Minibinder variants against the STAS domain of sulfate transporter 3.1

The target is the STAS domain of Arabidopsis thaliana sulfate transporter 3.1: QYPSSRTVPGILILEIDAPIYFANASYLRERIIRWIDEEEERVKQSGESSLQYIILDMSAVGNIDTSGISMMVEIKKVIDRRALKLVLSNPKGEVVKKLTRSKFIGDHLGKEWMFLTVGEAVEAC

The starting minibinder is: NPPPYVRGRLSYDLLGDREALNVYLANTPDGIAKARRKAEDFVAQLRSNGIKASYDIAPWDPRLDHQ

Backbone model:
Amino acid sequence: QYPSSRTVPGILILEIDAPIYFANASYLRERIIRWIDEEEERVKQSGESSLQYIILDMSAVGNIDTSGISMMVEIKKVIDRRALKLVLSNPKGEVVKKLTRSKFIGDHLGKEWMFLTVGEAVEAC
Amino acid sequence: NPPPYVRGRLSYDLLGDREALNVYLANTPDGIAKARRKAEDFVAQLRSNGIKASYDIAPWDPRLDHQ
């Protein structure tokens, strides 16, 4: 049961429905950053609470390669420079293994910022 | 009661695979207008590069699940 019919201020939710590899990593990075830019500007102009969290739902990401991992590191750095928090939702087993083996999880993103569902991620924020 | 979110779904064909990027925004006139403008921009950019693309914008309610 969802206890509220309203969105949570300060949170932008994105979902990637594609593998993340060399052919699309730059396109995904640029589009994700553009959404962050647009949401920051919208919130600033409207006078709402500042953007604080970017939830990236990875449940539909079937695989990731080294270019995809580099993209994730780049996005994390951009998010950090803007004083935002990156939150991951529901990466699948192979994707989780690769993010862990590459040290993305641990060096760049703490385990406390990974959740099994978007709903749980929103509640933690 | 209307659902609290809209989903803006940009779909495109890249290297023989259908891909998408979804954004979930507040279900308000401003949220819908923003999603439509962004989707139109992305579709135009993809088409200018010869990539087949489409978009859809619909109310989305996690409480009701996919119909």
């Amino acid at each position: 049961q969802y206890p509220s019919s309203r969105t949570v201020p300060g949170i932008l939710i994105l979902e990637i429905d594609a593998p993340i590899y060399f052919a699309n990593a730059s396109y995904l990075r640029e589009r994700i950053i553009r959404w962050i830019d647009e949401e920051e500007e919208r919130v600033k102009q409207s006078g709402e609470s500042s953007l604080q969290y970017i939830i990236l739902d990875m449940s539909a990401v079937g695989n990731i390669d080294t270019s995809g991992i580099s993209m994730m590191v780049e996005i994390k750095k951009v998010i950090d420079r803007r004083a935002l928090k990156l939150v991951l939702s529901n990466p699948k087993g192979e994707v989780v293994k690769k993010l862990t083996r590459s040290k993305f999880i641990g060096d760049h993103l703490g385990k406390e910022w990974m959740f099994l569902t978007v709903g749980e991620a929103v509640e933690a924020c | 009661n209307p659902p609290p979110y809209v989903r803006g779904r940009l779909s495109y064909d890249l290297l023989g695979d259908r891909e998408a990027l979804n954004v979930y925004l507040a279900n308000t006139p401003d949220g819908i207008a923003k999603a439509r403008r962004k989707a139109e921009d992305f579709v135009a950019q993809l088409r200018s590069n010869g990539i087949k693309a489409s978009y859809d914008i619909a109310p989305w309610d996690p409480r009701l699940d996919h119909q």

All structures and binding outcomes here come from computed models of the complex, and none is measured.

Binder loop residue P4 rests against target S5 and R6. Which is predicted to bind more strongly, P4N or the baseline, meaning the best design so far?

Prediction: Neither; they look equivalent, and P4 stays. The variant cannot be placed reliably on the target, so what asparagine touches is unknown.

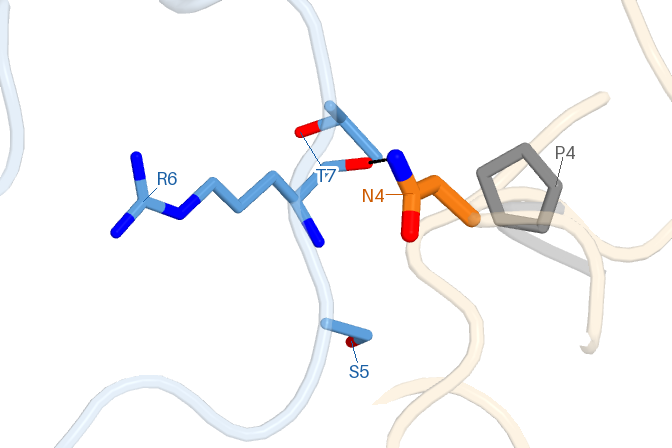
P4N near target S5, R6 and T7, with the old side chain gray, the new one orange and target residues blue. Here and below, any dashes link polar atoms that lie close in one sampled model; the discussion ignores those that don't recur across predictions.

Binder Y24 pairs its backbone with target I13 and hydrogen bonds to target E15, while binder K34 forms a salt bridge with target E39 near target R42. Is Y24Q+K34R expected to outperform the baseline?

Prediction: No, it underperforms. Its pose is uncertain; losing the aromatic ring against target I13 may matter, but the substitutions are not separated.

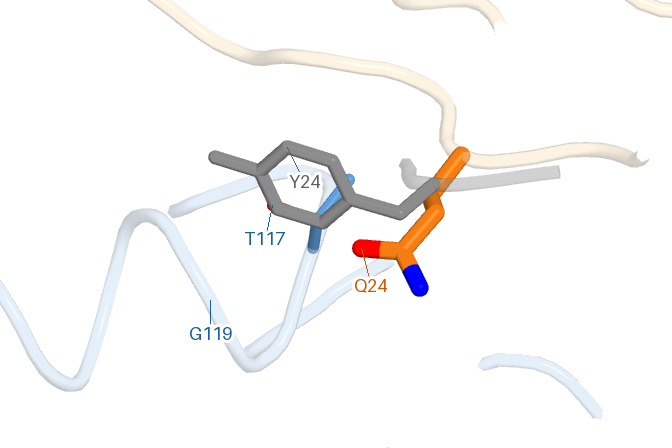
Y24Q with target T117 and G119, the old binder overlaid on the new pose.

Binder loop residue L15 grazes target A23, and binder helix residue Q45 grazes target R34. Does L15R+Q45M compromise predicted binding?

Prediction: Yes, it does. With no dependable model of the new interface, such light original contacts do not explain the loss.

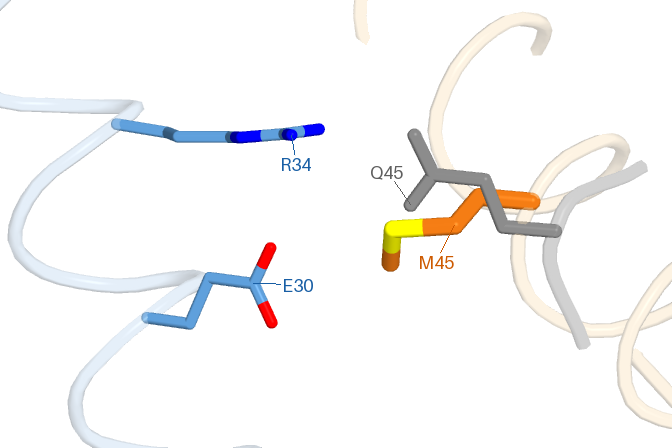
Q45M with target E30 and R34.

N22, on the binder's second strand, lies against target E15 and hydrogen bonds to it through backbone and side chain. True or false: N22A weakens modelled binding.

Prediction: False; binding barely shifts, and N22 stays. The pose is unresolved, but the tie suggests that the asparagine side chain adds little here.

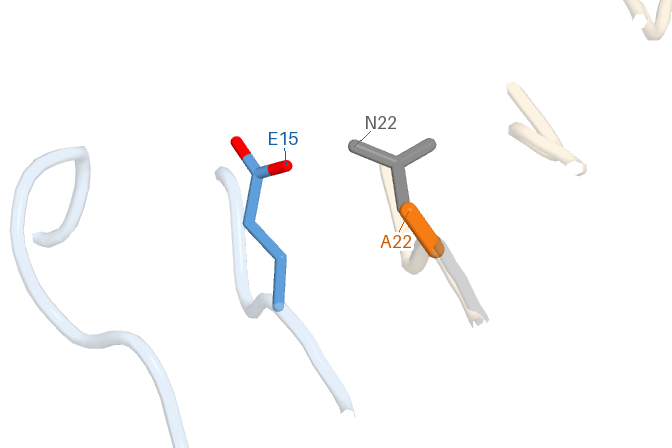
N22A with target E15.

On the same strand, E19 touches target A18 and hydrogen bonds to target N24, while binder V23 sits against target L14 and W35. Which has the stronger computed binding, E19L+V23Y or the baseline?

Prediction: The baseline. The variant has no trustworthy pose. Leucine cannot make the side-chain hydrogen bond and tyrosine may crowd the valine's site, so either could be responsible.

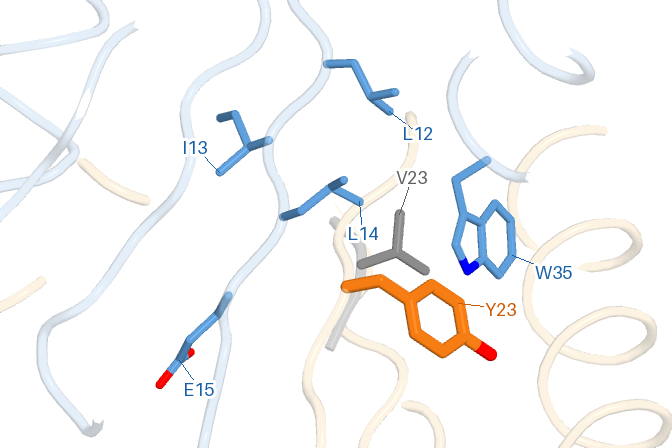
V23Y with target L12, I13, L14, E15 and W35.

Binder A20 lies against target D17, their backbones joined by hydrogen bonding. Is it correct that A20Y outperforms the baseline in predicted binding?

Prediction: Incorrect; it underperforms. Its placement is uncertain, though a bulky ring may be hard to fit where the strands meet.

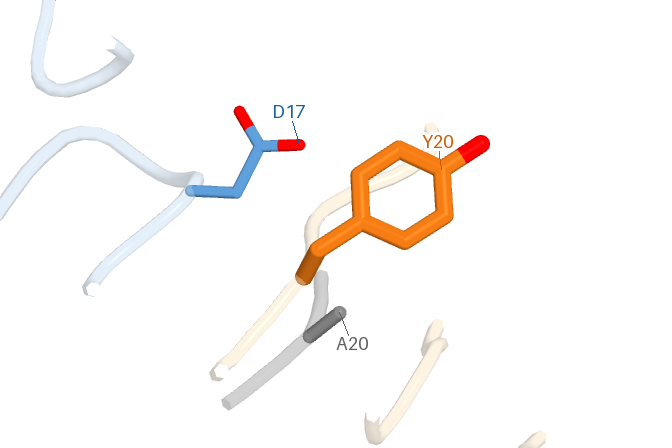
A20Y with target D17.

Binder P62 sits in a loop with no consistent target contact. Is P62L expected to compromise binding?

Prediction: No, it is a slight improvement and becomes the baseline. Leucine reaches V118 on a target helix, plausibly adding a small hydrophobic contact.

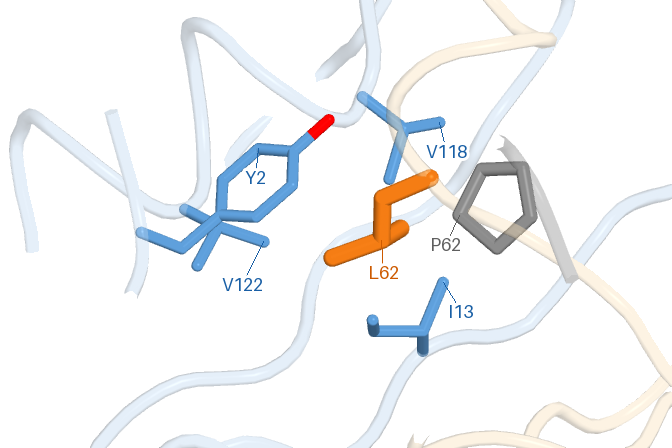
P62L with target Y2, I13, V118 and V122.

In this baseline, binder strand residue D17 has no stable contact, and binder helix residue K34 only brushes target R42. True or false: D17R+K34R weakens predicted binding.

Prediction: False; it becomes far stronger, and both substitutions carry forward. Binder R17 lies against target P19, while binder R34 touches target R42 and forms a salt bridge with target E38. Binder P4 gains contact with target S4, and binder A20 loses its packing against target D17. Arginine's reach may help at either site, but neither substitution can be credited alone.

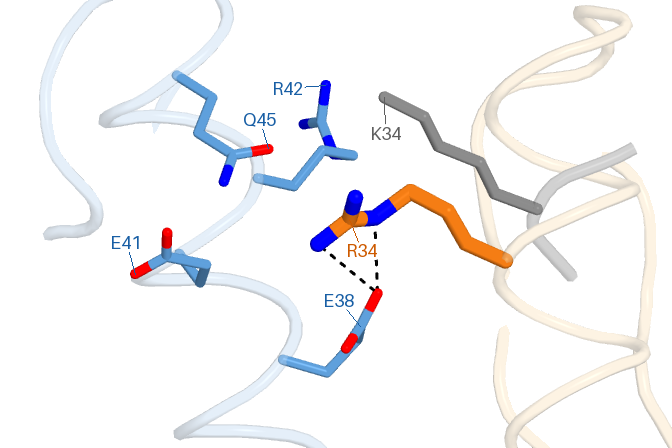
K34R with target E38, E41, R42 and Q45.

Binder N22 still hydrogen bonds to target E15, and binder L62 rests on target V118 and V122. Rank N22S+L62P against the baseline: which is predicted to bind more strongly?

Prediction: The variant, by a wide margin, and it becomes the baseline. S22 keeps only the backbone bond to target E15, and the restored P62 just brushes target V118. Elsewhere, binder L15, L21 and L25 gain contact with target F22, W35 and E39, respectively, while some other contacts lapse. Both edited sites lose packing, so the benefit may come from how the wider interface settles.

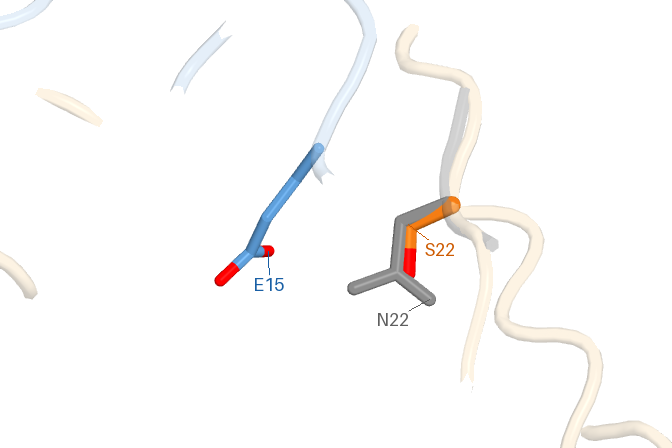
N22S with target E15.

Binder S22 pairs with the backbone of target E15, and binder helix residue K38 lies on target W35 while forming salt bridges with target E38 and E39. Is S22T+K38Y predicted to outperform the baseline?

Prediction: No, it falls far short. T22 keeps the backbone pairing, and Y38 touches target W35 and hydrogen bonds to target E38. The lysine's salt bridges vanish, as does the one from binder R9 to target D17. Removing a positive charge beside an acidic patch is a plausible cause, though threonine may contribute.

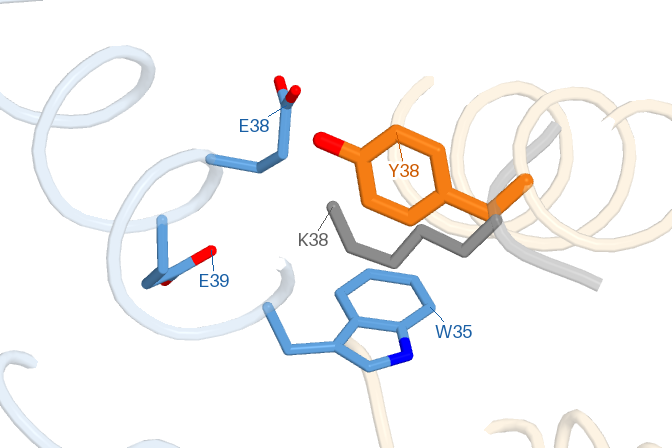
K38Y with target W35, E38 and E39.

H66, in the binder's tail, makes no lasting contact with the target. Does H66R compromise computed binding?

Prediction: No, it matches the baseline and is not kept. Arginine only skims target T117, and contacts are both gained and lost elsewhere, consistent with a peripheral position.

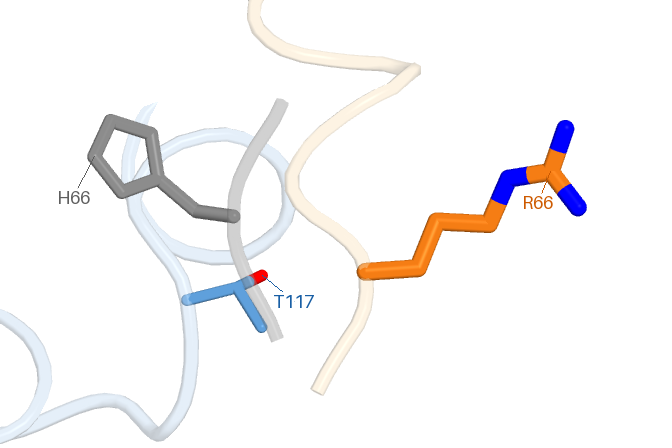
H66R with target T117, the old binder overlaid on the new pose.

Binder V23 touches target L14 and W35, and binder loop residue R63 hydrogen bonds to the backbone of target S4. True or false: V23I+R63Y weakens modelled binding.

Prediction: False; it hardly changes, and the baseline stands. I23 additionally reaches target L12, while Y63 trades the hydrogen bond for packing against target G119 and E123. The effects may cancel, or both may be small.

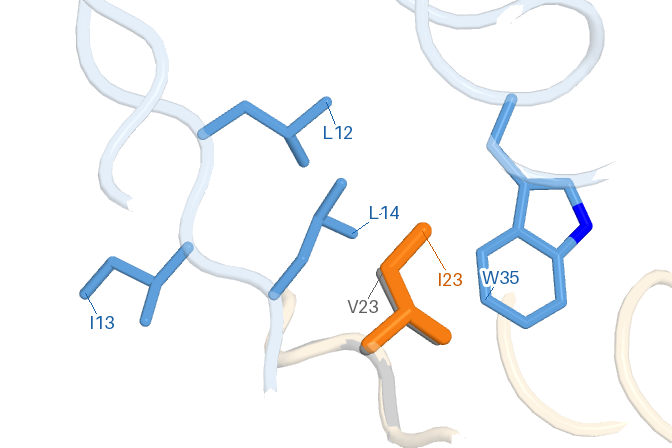
V23I with target L12, I13, L14 and W35.

Y12, on the binder's first strand, lightly touches target N24 and L28. Binder Y24 lies along target I13, L14 and E15, hydrogen bonding to I13 and E15. Which is expected to bind more strongly, Y12Q+Y24H or the baseline?

Prediction: The baseline, by far. Q12 hydrogen bonds to target Y27, and H24 keeps the tyrosine's hydrogen bonds but loses target L14. The binder shifts, parting its R9 from target D17 and its L15 from target F22 and A23. One or both tyrosines may help hold it in position.

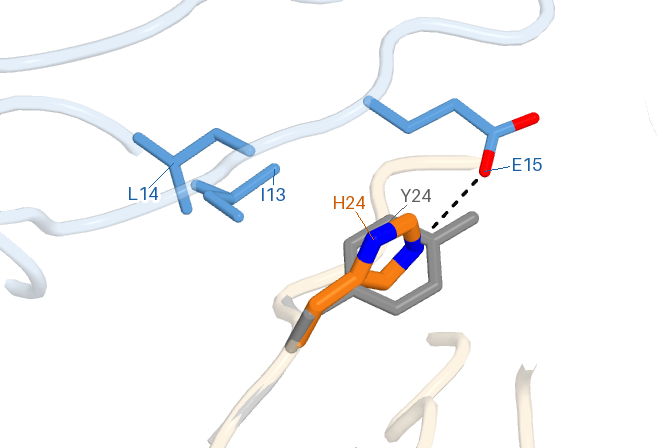
Y24H with target I13, L14 and E15.

Binder E19 touches target A18 and hydrogen bonds to target Y21 and N24, while binder helix residue N49 rests on target Y27. Is it correct that E19D+N49D improves predicted binding?

Prediction: Incorrect; it slightly underperforms. D49 hydrogen bonds to target Y27, while D19 keeps target A18 and N24 but loses Y21. Aspartate may be too short to span this loop, although its effect is not isolated.

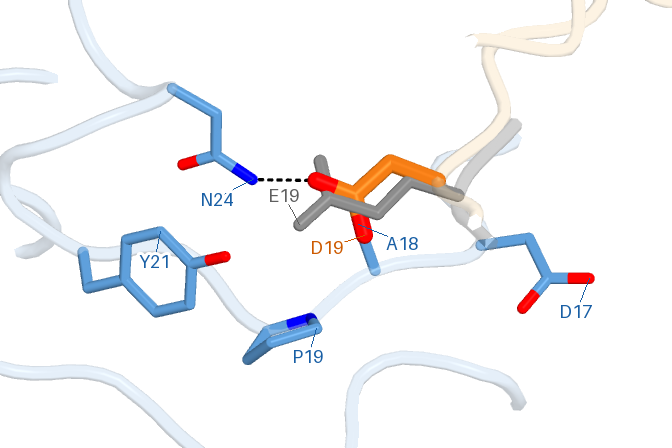
E19D with target D17, A18, P19, Y21 and N24.

Binder K38 lies on target W35 and pairs its charge with target E38 and E39, whereas binder H66 has no regular partner. Does K38Y+H66Y compromise modelled binding?

Prediction: Yes. Y38 retains only target W35, Y66 makes glancing contacts, and binder R9 again loses its salt bridge to target D17. Both variants containing K38Y fall behind, which suggests that the lysine matters, though neither tests it alone.

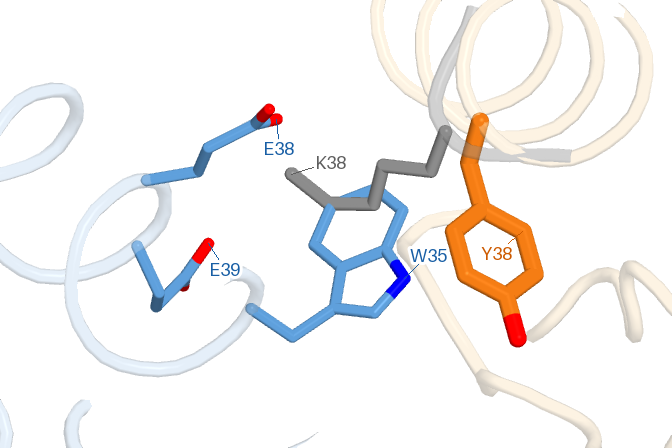
K38Y with target W35, E38 and E39.

Binder V23 sits against target L14 and W35, and binder A26, farther along the strand, grazes target T7. True or false: V23I+A26S is expected to weaken binding.

Prediction: False; it is slightly stronger and becomes the baseline. I23 adds contact with target L12, and S26 hydrogen bonds to target T7. Fuller hydrophobic packing, the new hydroxyl or both could account for the gain.

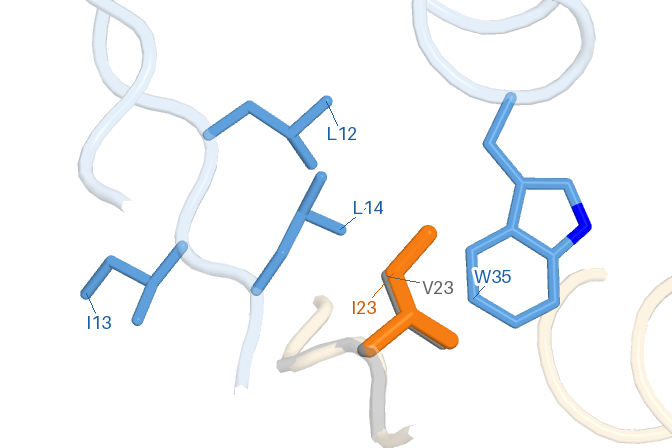
V23I with target L12, I13, L14 and W35.

Binder E19 still hydrogen bonds to target Y21 and N24, and binder helix residue D30 has marginal contact with target R42. Which ranks higher in predicted binding, E19R+D30S or the baseline?

Prediction: Neither, so the baseline is retained. R19 touches target A18 without those hydrogen bonds, and S30 has no consistent contact. The contacts do not explain the tie, which cautions against treating the glutamate's bonds as essential.

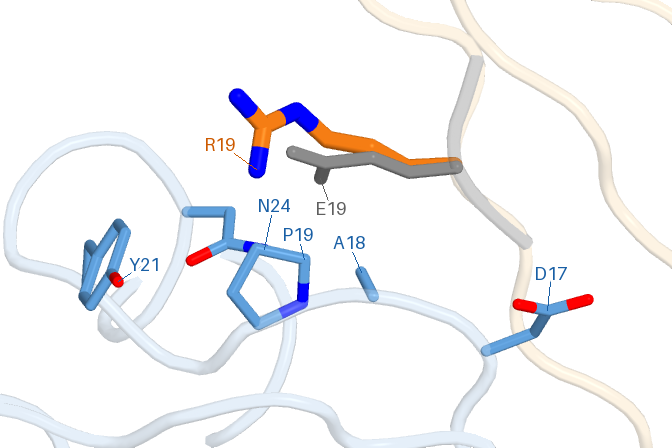
E19R with target D17, A18, P19, Y21 and N24.

Binder L10, on the first strand, touches target W35, and binder L21, on the second, meets target helix residues L28, R31, I32 and W35. Is L10I+L21F predicted to outperform the baseline?

Prediction: Yes, slightly, and both substitutions are kept. I10 stays on target W35, while F21 retains the helix contacts and also reaches target strand residues L14, E15 and I16. Binder L25 and K38 lose packing against target E39. The ring probably fills the space between strand and helix more fully, though its contribution is not separated from that of I10.

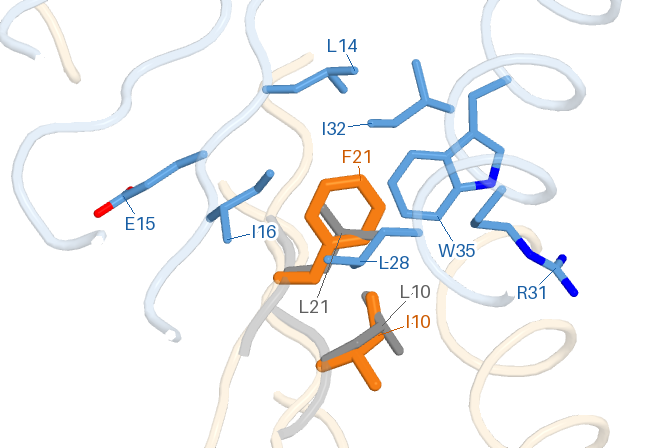
L21F and L10I with target L14, E15, I16, L28, R31, I32 and W35.

The best design overall carries L10I+D17R+L21F+N22S+V23I+A26S+K34R. It has a confidently modelled interface and is predicted to bind far better than the start. Its sequence is: NPPPYVRGRISYDLLGRREAFSIYLSNTPDGIARARRKAEDFVAQLRSNGIKASYDIAPWDPRLDHQ

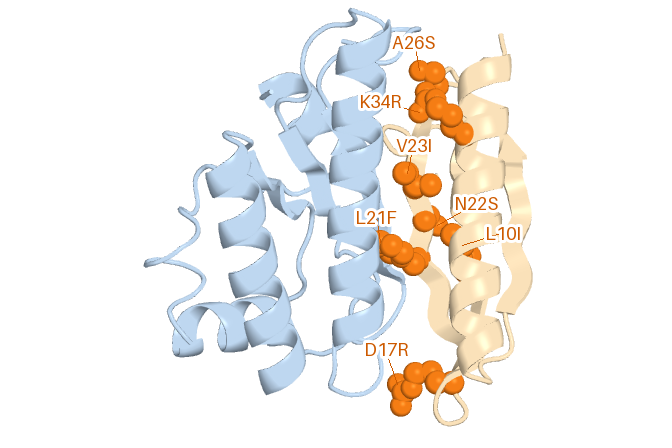
The whole final complex, with the target pale blue, the binder pale orange and side chains that differ from the start as orange spheres.

What does this target want from a binder? The predictions favor a strand that pairs with the target's own, with binder positions 20, 22 and 24 making backbone hydrogen bonds to target D17, E15 and I13. The preferred design has small side chains at 20 and 22, tyrosine at 24, and a serine at 26 that bonds to target T7. Hydrophobic binder residues I10, F21 and I23 gather around target W35, with F21 spanning the target's strand and helix.

Around this core, the models favor positive charge at binder positions 34 and 38, facing target E38 and E39, and at binder R9, facing target D17. Binder L15 and R17 cover the target loop from P19 to A23. Most of these preferences rest on paired substitutions, so they support combinations more firmly than single residues.

The predictions argue against tyrosine at binder position 20 and, less directly, against tyrosine at 23 or 38 and replacing binder Y24. The substitutions P4N and H66R, toward the binder's ends, bring no computed advantage.